User: How can a small binder grip a surface where oily side chains, which favor burial, lie among polar groups that are costly to strip of water? The target is a SurA N-terminal domain-containing protein from Ornithinimicrobium.

Target sequence: MKRSRALPALALTAALTLAGCSGVGSDPGVSVNGQEFSVAELQEATAQLNEAAEQPAGPQQVVADLALLPLLEEVFAGSPADLSENQVRKVLSAGGVDDPGPATLAAATSRQYQLRLGDPAIMQDPEMAEVVQRAQAVTQEDLAAVDVEVNPRYGDWDVDNGGVVPEVPEWIRFDTAG

Starting minibinder, 74 residues: SEEYESIEEFRKLIETIKRLIKYYMEKGYDPEEIFKLVMKSLNGGNNKIFYFFFIIFFQQFFYFYSFFRKERRN

Co-folded model of the target and the binder:
Amino acid sequence: MKRSRALPALALTAALTLAGCSGVGSDPGVSVNGQEFSVAELQEATAQLNEAAEQPAGPQQVVADLALLPLLEEVFAGSPADLSENQVRKVLSAGGVDDPGPATLAAATSRQYQLRLGDPAIMQDPEMAEVVQRAQAVTQEDLAAVDVEVNPRYGDWDVDNGGVVPEVPEWIRFDTAG
Amino acid sequence: SEEYESIEEFRKLIETIKRLIKYYMEKGYDPEEIFKLVMKSLNGGNNKIFYFFFIIFFQQFFYFYSFFRKERRN
């Protein structure tokens, strides 16, 4: 007697106008706490974020960024180092990305929070003490509790291996990139 | 004071992780191998690593470093 949860109210909202470029290549890429990003959106984010990077990275890095974002948002929420969308758009524009897709925005937000959390100047700021305490309180179990579903082409999400599992294309090698 | 000790421990942890990542990168290990090797080294060294900081530092020093450094050079 289990009622089908196939009532897709969110699918109706996702039935966007015909400018659905994000719908091209509509295979699911990753879902993080129910927020879905398509393969096409992950490919766009990979390309856009790599425009400003010295070393190109694969879509597995974008998947890791998206999976970390919910906890990063909780850590920084309401703090002086919290990020607005405008701040992230400015960072992306400075890097040559003026029209970021939704996965690009989310991944860049995650990357900015990661840089802030690793910056000793921010960690020494007494106004950041609550951010530091929140980050210290995040456990492996908290990260594992993030509901992450990843298209198998990107590997498996495994927090014991640093998040992204390394089933990557075999041609990606560090000595080839060097 | 307790606050100062916490900050110094944080700096030492950052430098330790950075040195270990660089060491294994120079040996040609893949990123996932480096994650496991650095984690094992820290656990064996009696370090009280805060799990989330380790994940973030690993990502920062290995995957994201050049993206945001390039932006800041201009």
């Amino acid at each position: 007697m289990k009622r089908s949860r196939a009532l897709p109210a969110l699918a109706l909202t996702a039935a966007l106008t015909l400018a659905g470029c994000s719908g091209v290549g509509s295979d699911p890429g990753v879902s993080v706490n129910g927020q879905e990003f398509s393969v096409a959106e992950l490919q766009e984010a990979t390309a856009q974020l790599n425009e400003a990077a010295e070393q190109p990275a694969g879509p597995q890095q974008v998947v890791a960024d998206l999976a970390l974002l919910p906890l990063l948002e909780e850590v920084f929420a309401g703090s002086p180092a919290d990020l607005s969308e405008n701040q992230v758009r400015k960072v992306l524009s400075a890097g040559g990305v003026d029209d970021p897709g939704p996965a690009t925005l989310a991944a860049a937000t995650s990357r900015q929070y990661q840089l802030r959390l690793g910056d000793p100047a921010i960690m020494q700021d007494p106004e950041m003490a609550e951010v530091v305490q929140r980050a210290q309180a995040v456990t492996q179990e908290d990260l594992a509790a993030v509901d992450v579903e990843v298209n198998p082409r990107y590997g498996d999400w495994d927090v014991d291996n640093g998040g992204v599992v390394p089933e990557v294309p075999e041609w990606i090698r560090f000595d080839t990139a060097g | 004071s307790e606050e100062y000790e916490s900050i110094e421990e944080f700096r030492k942890l950052i430098e330790t992780i950075k040195r270990l990542i660089k060491y294994y990168m120079e040996k040609g290990y893949d990123p996932e191998e480096i994650f496991k090797l650095v984690m094992k080294s820290l656990n064996g060294g009696n370090n009280k690593i805060f799990y989330f900081f380790f994940i973030i530092f690993f990502q920062q020093f290995f995957y994201f470093y050049s993206f945001f450094r390039k932006e800041r050079r201009n």

Model: It has to match both shape and chemistry. The starting binder lays its third helix across the site, with its first two helices touching the edges. All structures and outcomes here are computed predictions, judged at the interface, rather than measurements. Each variant is built on and compared with the best design so far, called the reference.

User: What happens with F to I at position 50 and Y to D at position 51?

Model: The pair is predicted to be severely damaging. In the reference, loop residue F50 touches target Q136, while Y51 on helix 3 lies against target T139, Q140 and L143 and hydrogen-bonds to the V159 backbone. The variant cannot be placed reliably, so a penalty for trading a packed ring for a charge is only an inference.

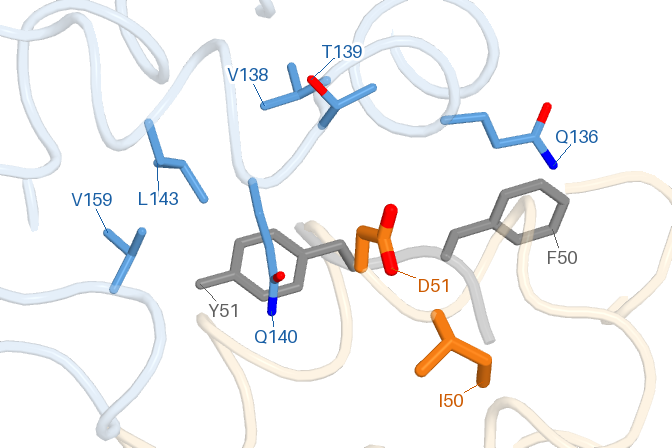
F to I at position 50 and Y to D at position 51, with old side chains gray, new ones orange, and target residues including Q136, Q140 and L143 blue. Only one of the repeated predictions is pictured each time, with dashes for its possible hydrogen bonds; the discussion ignores those that don't recur across predictions.

User: And F to N at position 50 alone?

Model: It ranks about level with the reference. N50 gives up the contact with target Q136, and binder Y51 loses target T139. The ring at 50 seems dispensable, which casts suspicion on position 51 in the previous pair.

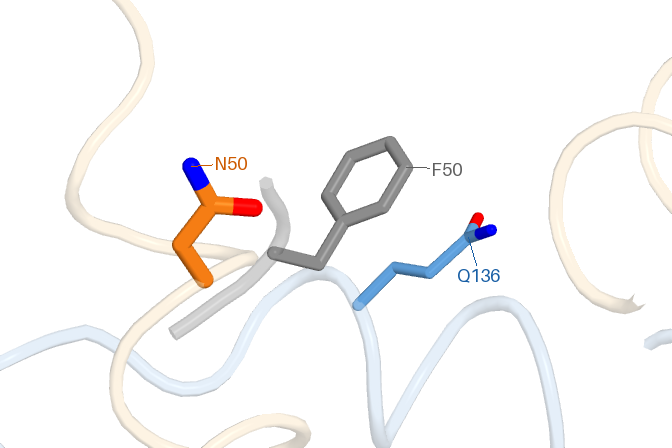
F to N at position 50, beside target Q136.

User: What about F to W at position 10?

Model: This is predicted to be tolerated, without gain. The larger ring on helix 1 keeps target M123 and adds G118, but level variants are not carried forward.

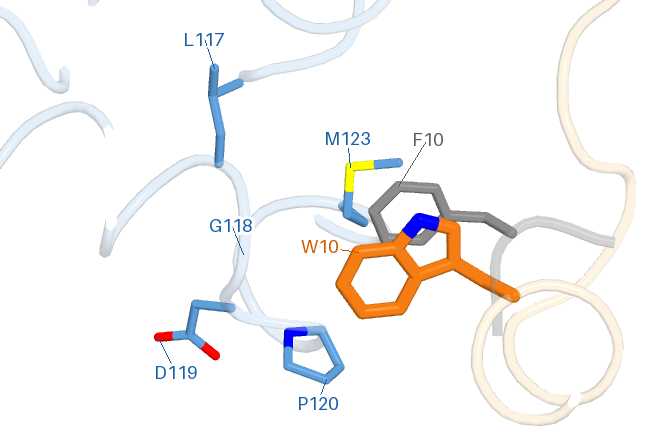
F to W at position 10, with target G118 and M123.

User: How does F to S at position 35 fare?

Model: It comes out behind in the prediction. F35, on helix 2, covers the target loop at D160, N161 and G162. The variant has no dependable placement, but serine is plausibly too small to provide that cover.

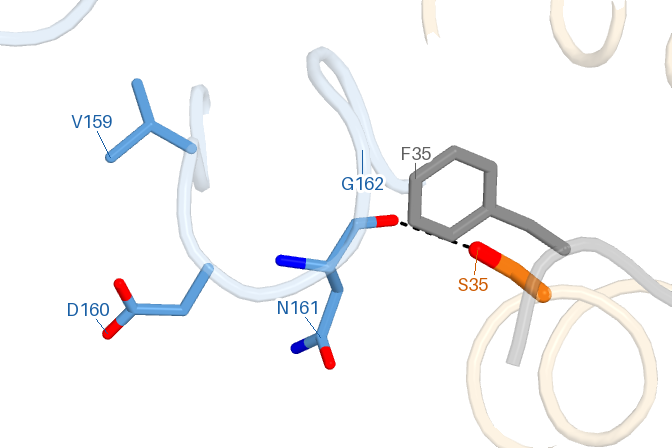
F to S at position 35, with target D160, N161 and G162.

User: And F to I at position 68?

Model: The ranking is essentially unchanged. F68, late in helix 3, rests on target V91, R111 and L115, whereas I68 finds no lasting partner and the binder shifts. Those contacts appear nonessential.

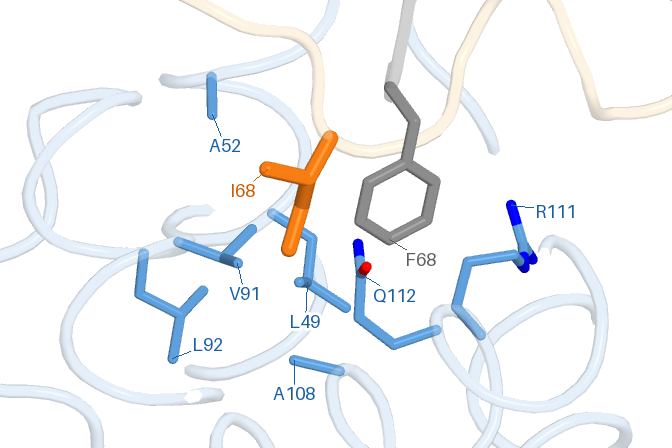
F to I at position 68, with target V91 and R111.

User: Suppose we combine I to K at position 55, F to T at position 57 and F to R at position 64?

Model: That variant is inferior by the score. Along helix 3, I55 meets target L68, L143 and G162, F57 meets target G118, and F64 meets target R111 and Q114. The new arrangement is uncertain. A lysine among leucines could be costly, but no single substitution can be blamed.

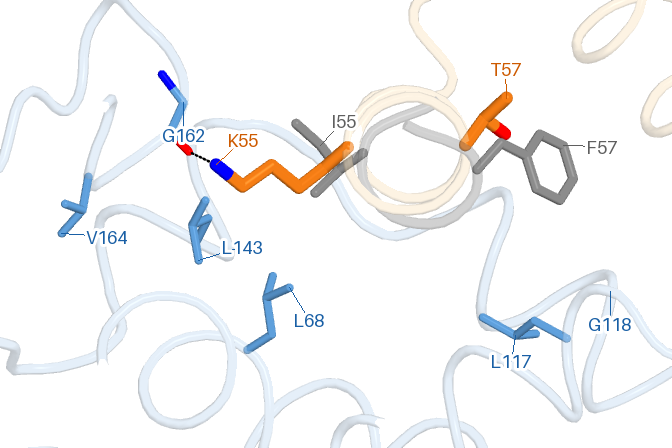
I to K at position 55 and F to T at position 57, with target L68, G118 and L143.

User: What does I to R at position 49 do?

Model: It is predicted to be advantageous, and this variant becomes the reference. I49, in the binder's loop, has no steady partner, while R49 lies against target Q136 and the binder repositions. A long side chain with a polar tip may suit that glutamine, though no hydrogen bond is evident.

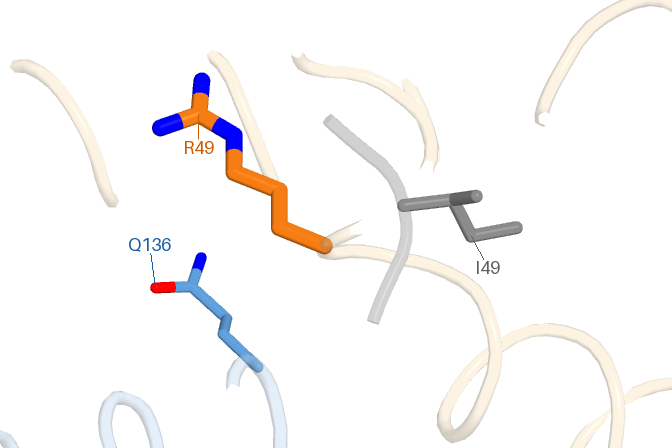
I to R at position 49 near target Q136, with the old binder overlaid on the new pose.

User: Consider E to Y at position 32, F to L at position 64 and R to K at position 73.

Model: Together they come out even. E32 only grazes target N161, whereas Y32 rests on N161, V165 and P166. L64 brushes target Q55, and K73 drops a faint contact with target P166. As the binder shifts, its Q60 loses a hydrogen bond to the target Q114 backbone, so gains and losses may cancel.

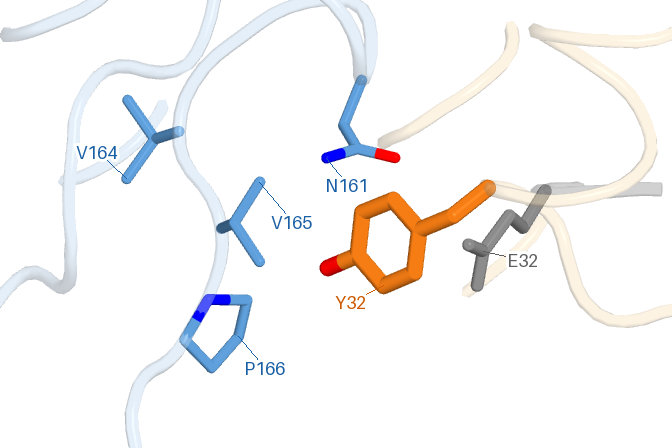
E to Y at position 32, with target N161, V165 and P166.

User: How about Y to F at position 51, F to R at position 68 and K to R at position 70?

Model: The set is predicted to be tolerated, leaving the reference in place. F51 keeps tyrosine's contacts with target T139, Q140 and L143, suggesting the hydroxyl is unnecessary. R68 skims target D158, and position 70 stays free.

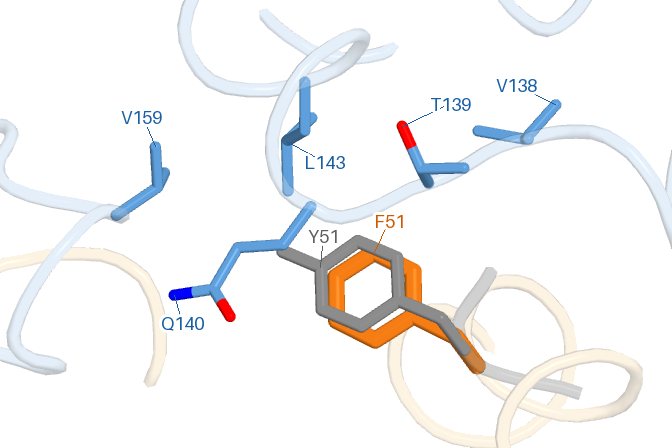
Y to F at position 51, with target T139, Q140 and L143.

User: What of E to A at position 32, I to F at position 55 and Q to L at position 60?

Model: This variant ranks higher, and all three substitutions carry forward. Where I55 reaches only target L143 in the reference, F55 spans L68, L143, W157, V159 and G162. L60 trades a hydrogen bond for packing against target Q114 and L115, and A32 settles on target N161 as the binder moves. Fuller filling of a hydrophobic hollow is a likely contribution, though its share is not isolated.

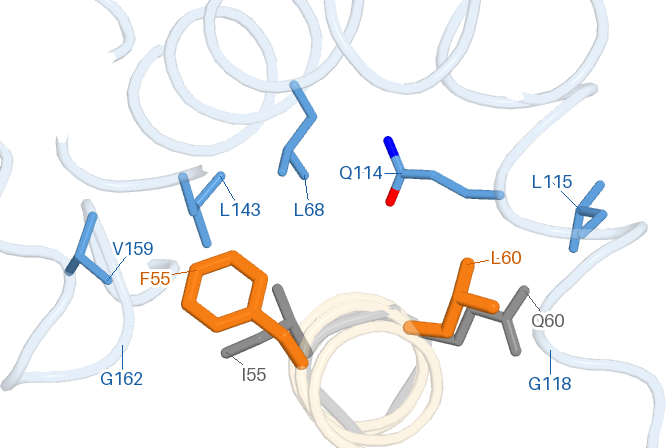
I to F at position 55 and Q to L at position 60, with target L68, Q114, L115 and L143.

User: And Y to G at position 51 with F to N at position 67?

Model: That comes out far behind in the prediction. Glycine loses the ring's hold on target T139, Q140 and L143, and may also loosen helix 3. N67 keeps target Q55 but loses P56. New contacts elsewhere in the shifted binder evidently do not compensate.

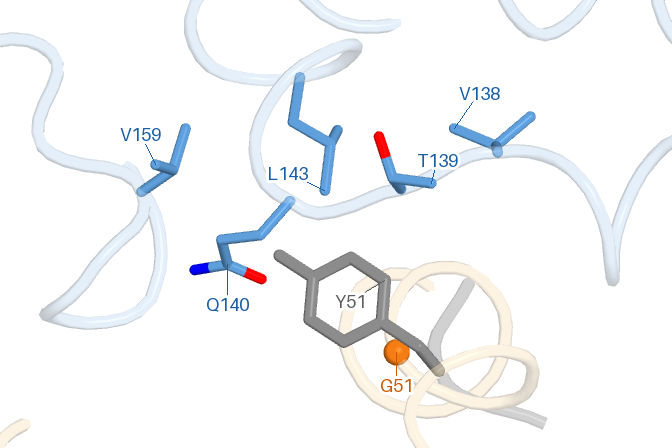
Y to G at position 51, with target T139, Q140 and L143.

User: What follows from Y to W at position 24, F to I at position 35 and Y to H at position 51?

Model: The variant ranks lower. Position 24 stays off the target. I35 merely grazes target N161, on the loop that F35 covers, and H51 retains only target Q140. Binder A32 and K36 also lose their hold on target N161. Reduced coverage at both patches may be responsible.

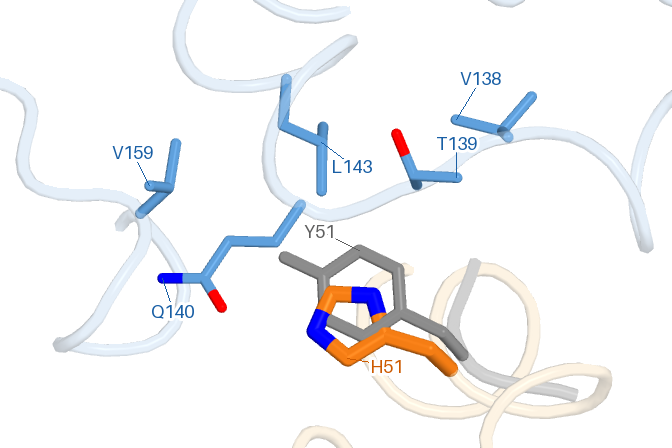
Y to H at position 51, with target T139, Q140 and L143.

User: Take F to E at position 35 with Y to F at position 51.

Model: This pair is predicted to be damaging. E35 keeps only target G162, F51 loses target L143, and binder K36 no longer hydrogen-bonds to target N161. Since F51 is tolerated in an earlier combination, the likelier cause is glutamate, which replaces a ring with an acid near target D160.

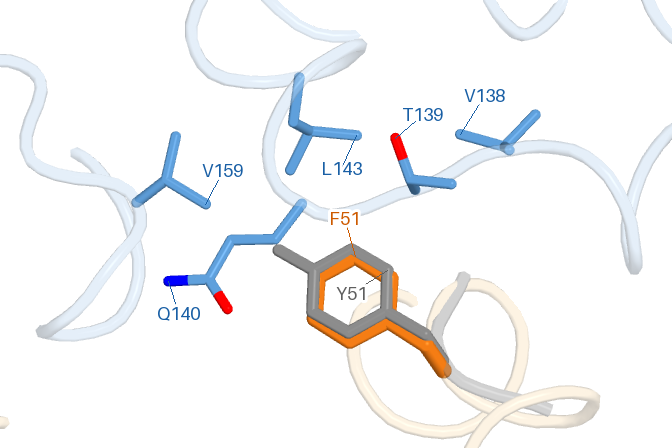
Y to F at position 51, with target T139, Q140 and L143.

User: And I to A at position 7 with Y to F at position 51?

Model: The variant is superior by the score and becomes the reference. A7, on helix 1, still touches target M123 and Q124, and F51 keeps target T139, Q140 and L143. Binder F10 gains target P120, while F67 loses target Q55. These small changes do not clearly explain the improvement.

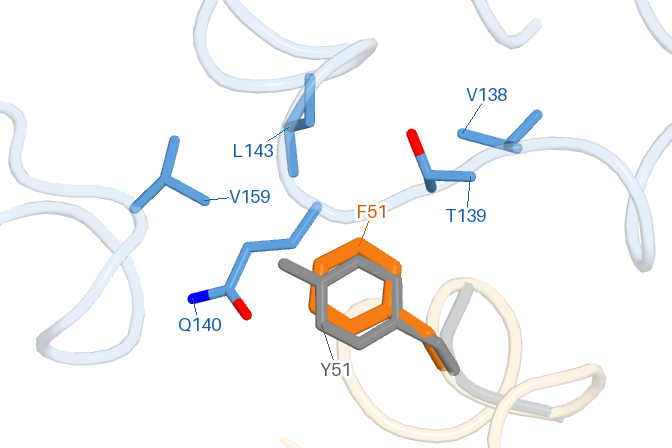
Y to F at position 51, with target T139, Q140 and L143.

User: What about S to R at position 66, F to Y at position 67 and K to R at position 70?

Model: They make no real difference to the ranking. Y67 rests on target Q55 and P56, where F67 only brushes P56. Positions 66 and 70 lack steady partners both before and after.

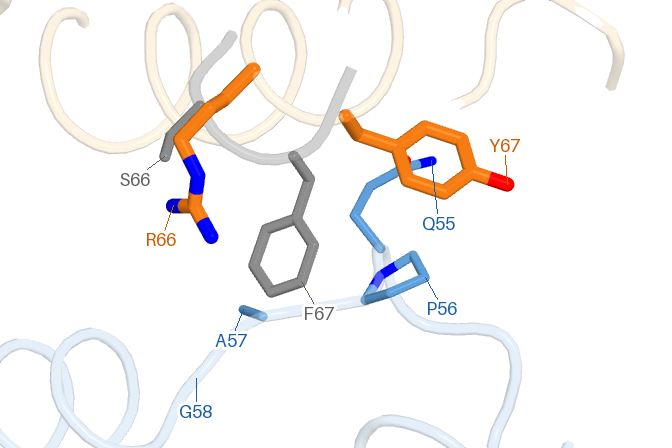
S to R at position 66 and F to Y at position 67, with target Q55 and P56.

User: And Y to I at position 4 with F to Y at position 67?

Model: This pair ranks alongside the reference. Neither residue at position 4 engages the target, and here Y67 has no lasting contact, although binder F50 picks up target M123. Packing at 67 appears to count for little.

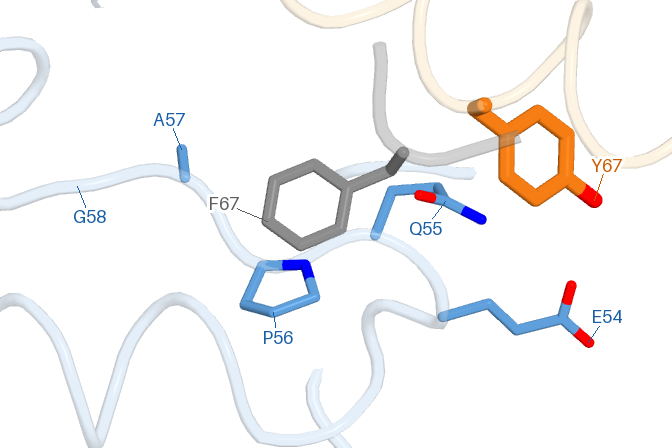
F to Y at position 67, with target Q55 and P56.

User: How do A to Y at position 7, F to M at position 68 and R to H at position 73 fare?

Model: They come out ahead in the prediction and are kept. Y7 retains target M123 and Q124, adds P120 and hydrogen-bonds to the L117 backbone. Binder E3 gains target A129 and V132, and the Y4 backbone bonds to target Q124, while F10 loses target P120 and M123. Positions 68 and 73 remain unengaged, so tyrosine is the plausible contributor, though it is not tested alone.

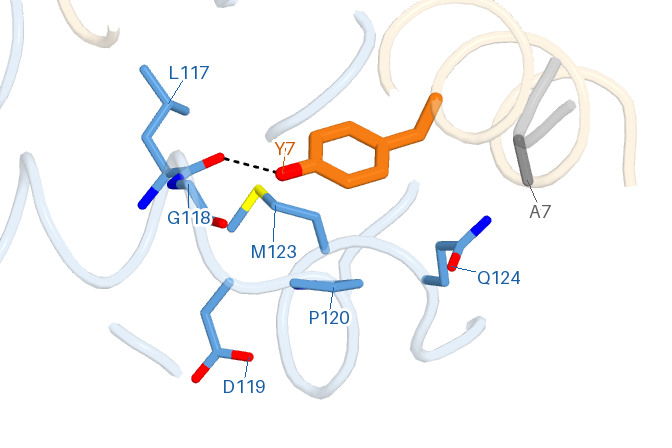
A to Y at position 7, with target L117, P120, M123 and Q124.

User: Which design is best overall?

Model: That last variant, which ranks far higher than the start and has a confidently predicted interface. It carries Y7, A32, R49, F51, F55, L60, M68 and H73.

Final sequence: SEEYESYEEFRKLIETIKRLIKYYMEKGYDPAEIFKLVMKSLNGGNNKRFFFFFFIFFQLFFYFYSFMRKERHN

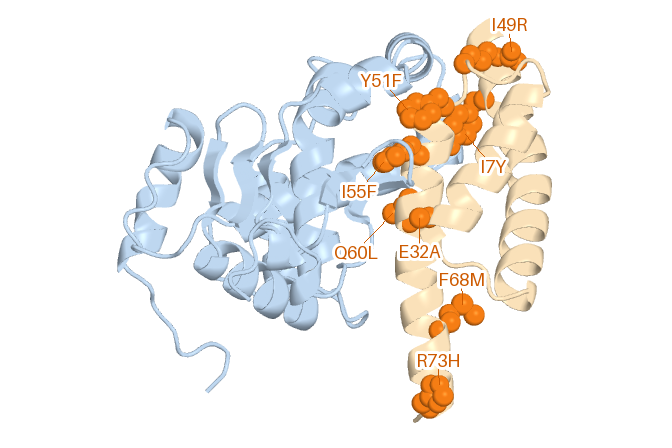
The final complex, with the target pale blue, the binder pale orange and side chains that differ from the start as orange spheres.

User: So what does this target want from a binder?

Model: The predictions favor a hydrophobic, largely aromatic face on helix 3. That means F or Y at 51 against target T139, Q140 and L143, with F55 reaching target L68 and W157, and L60 beside target Q114 and L115. Binder F52, F53 and I56 gather around target L117, though they are never varied.

Around that core, they favor F35 over the target loop from D160 to G162, with small A32 and hydrogen-bonding K36 at target N161. Long, polar R49 suits target Q136, and Y7 offers both a ring and a hydrogen bond near target L117 and P120. Several of these preferences rest on combined substitutions.

They disfavor replacing F35 with a small, branched or acidic residue, and variants with D, G or H at 51 all rank lower. Extra contact at 10 or 67 brings no predicted gain, nor do variants adding arginines near the end of helix 3.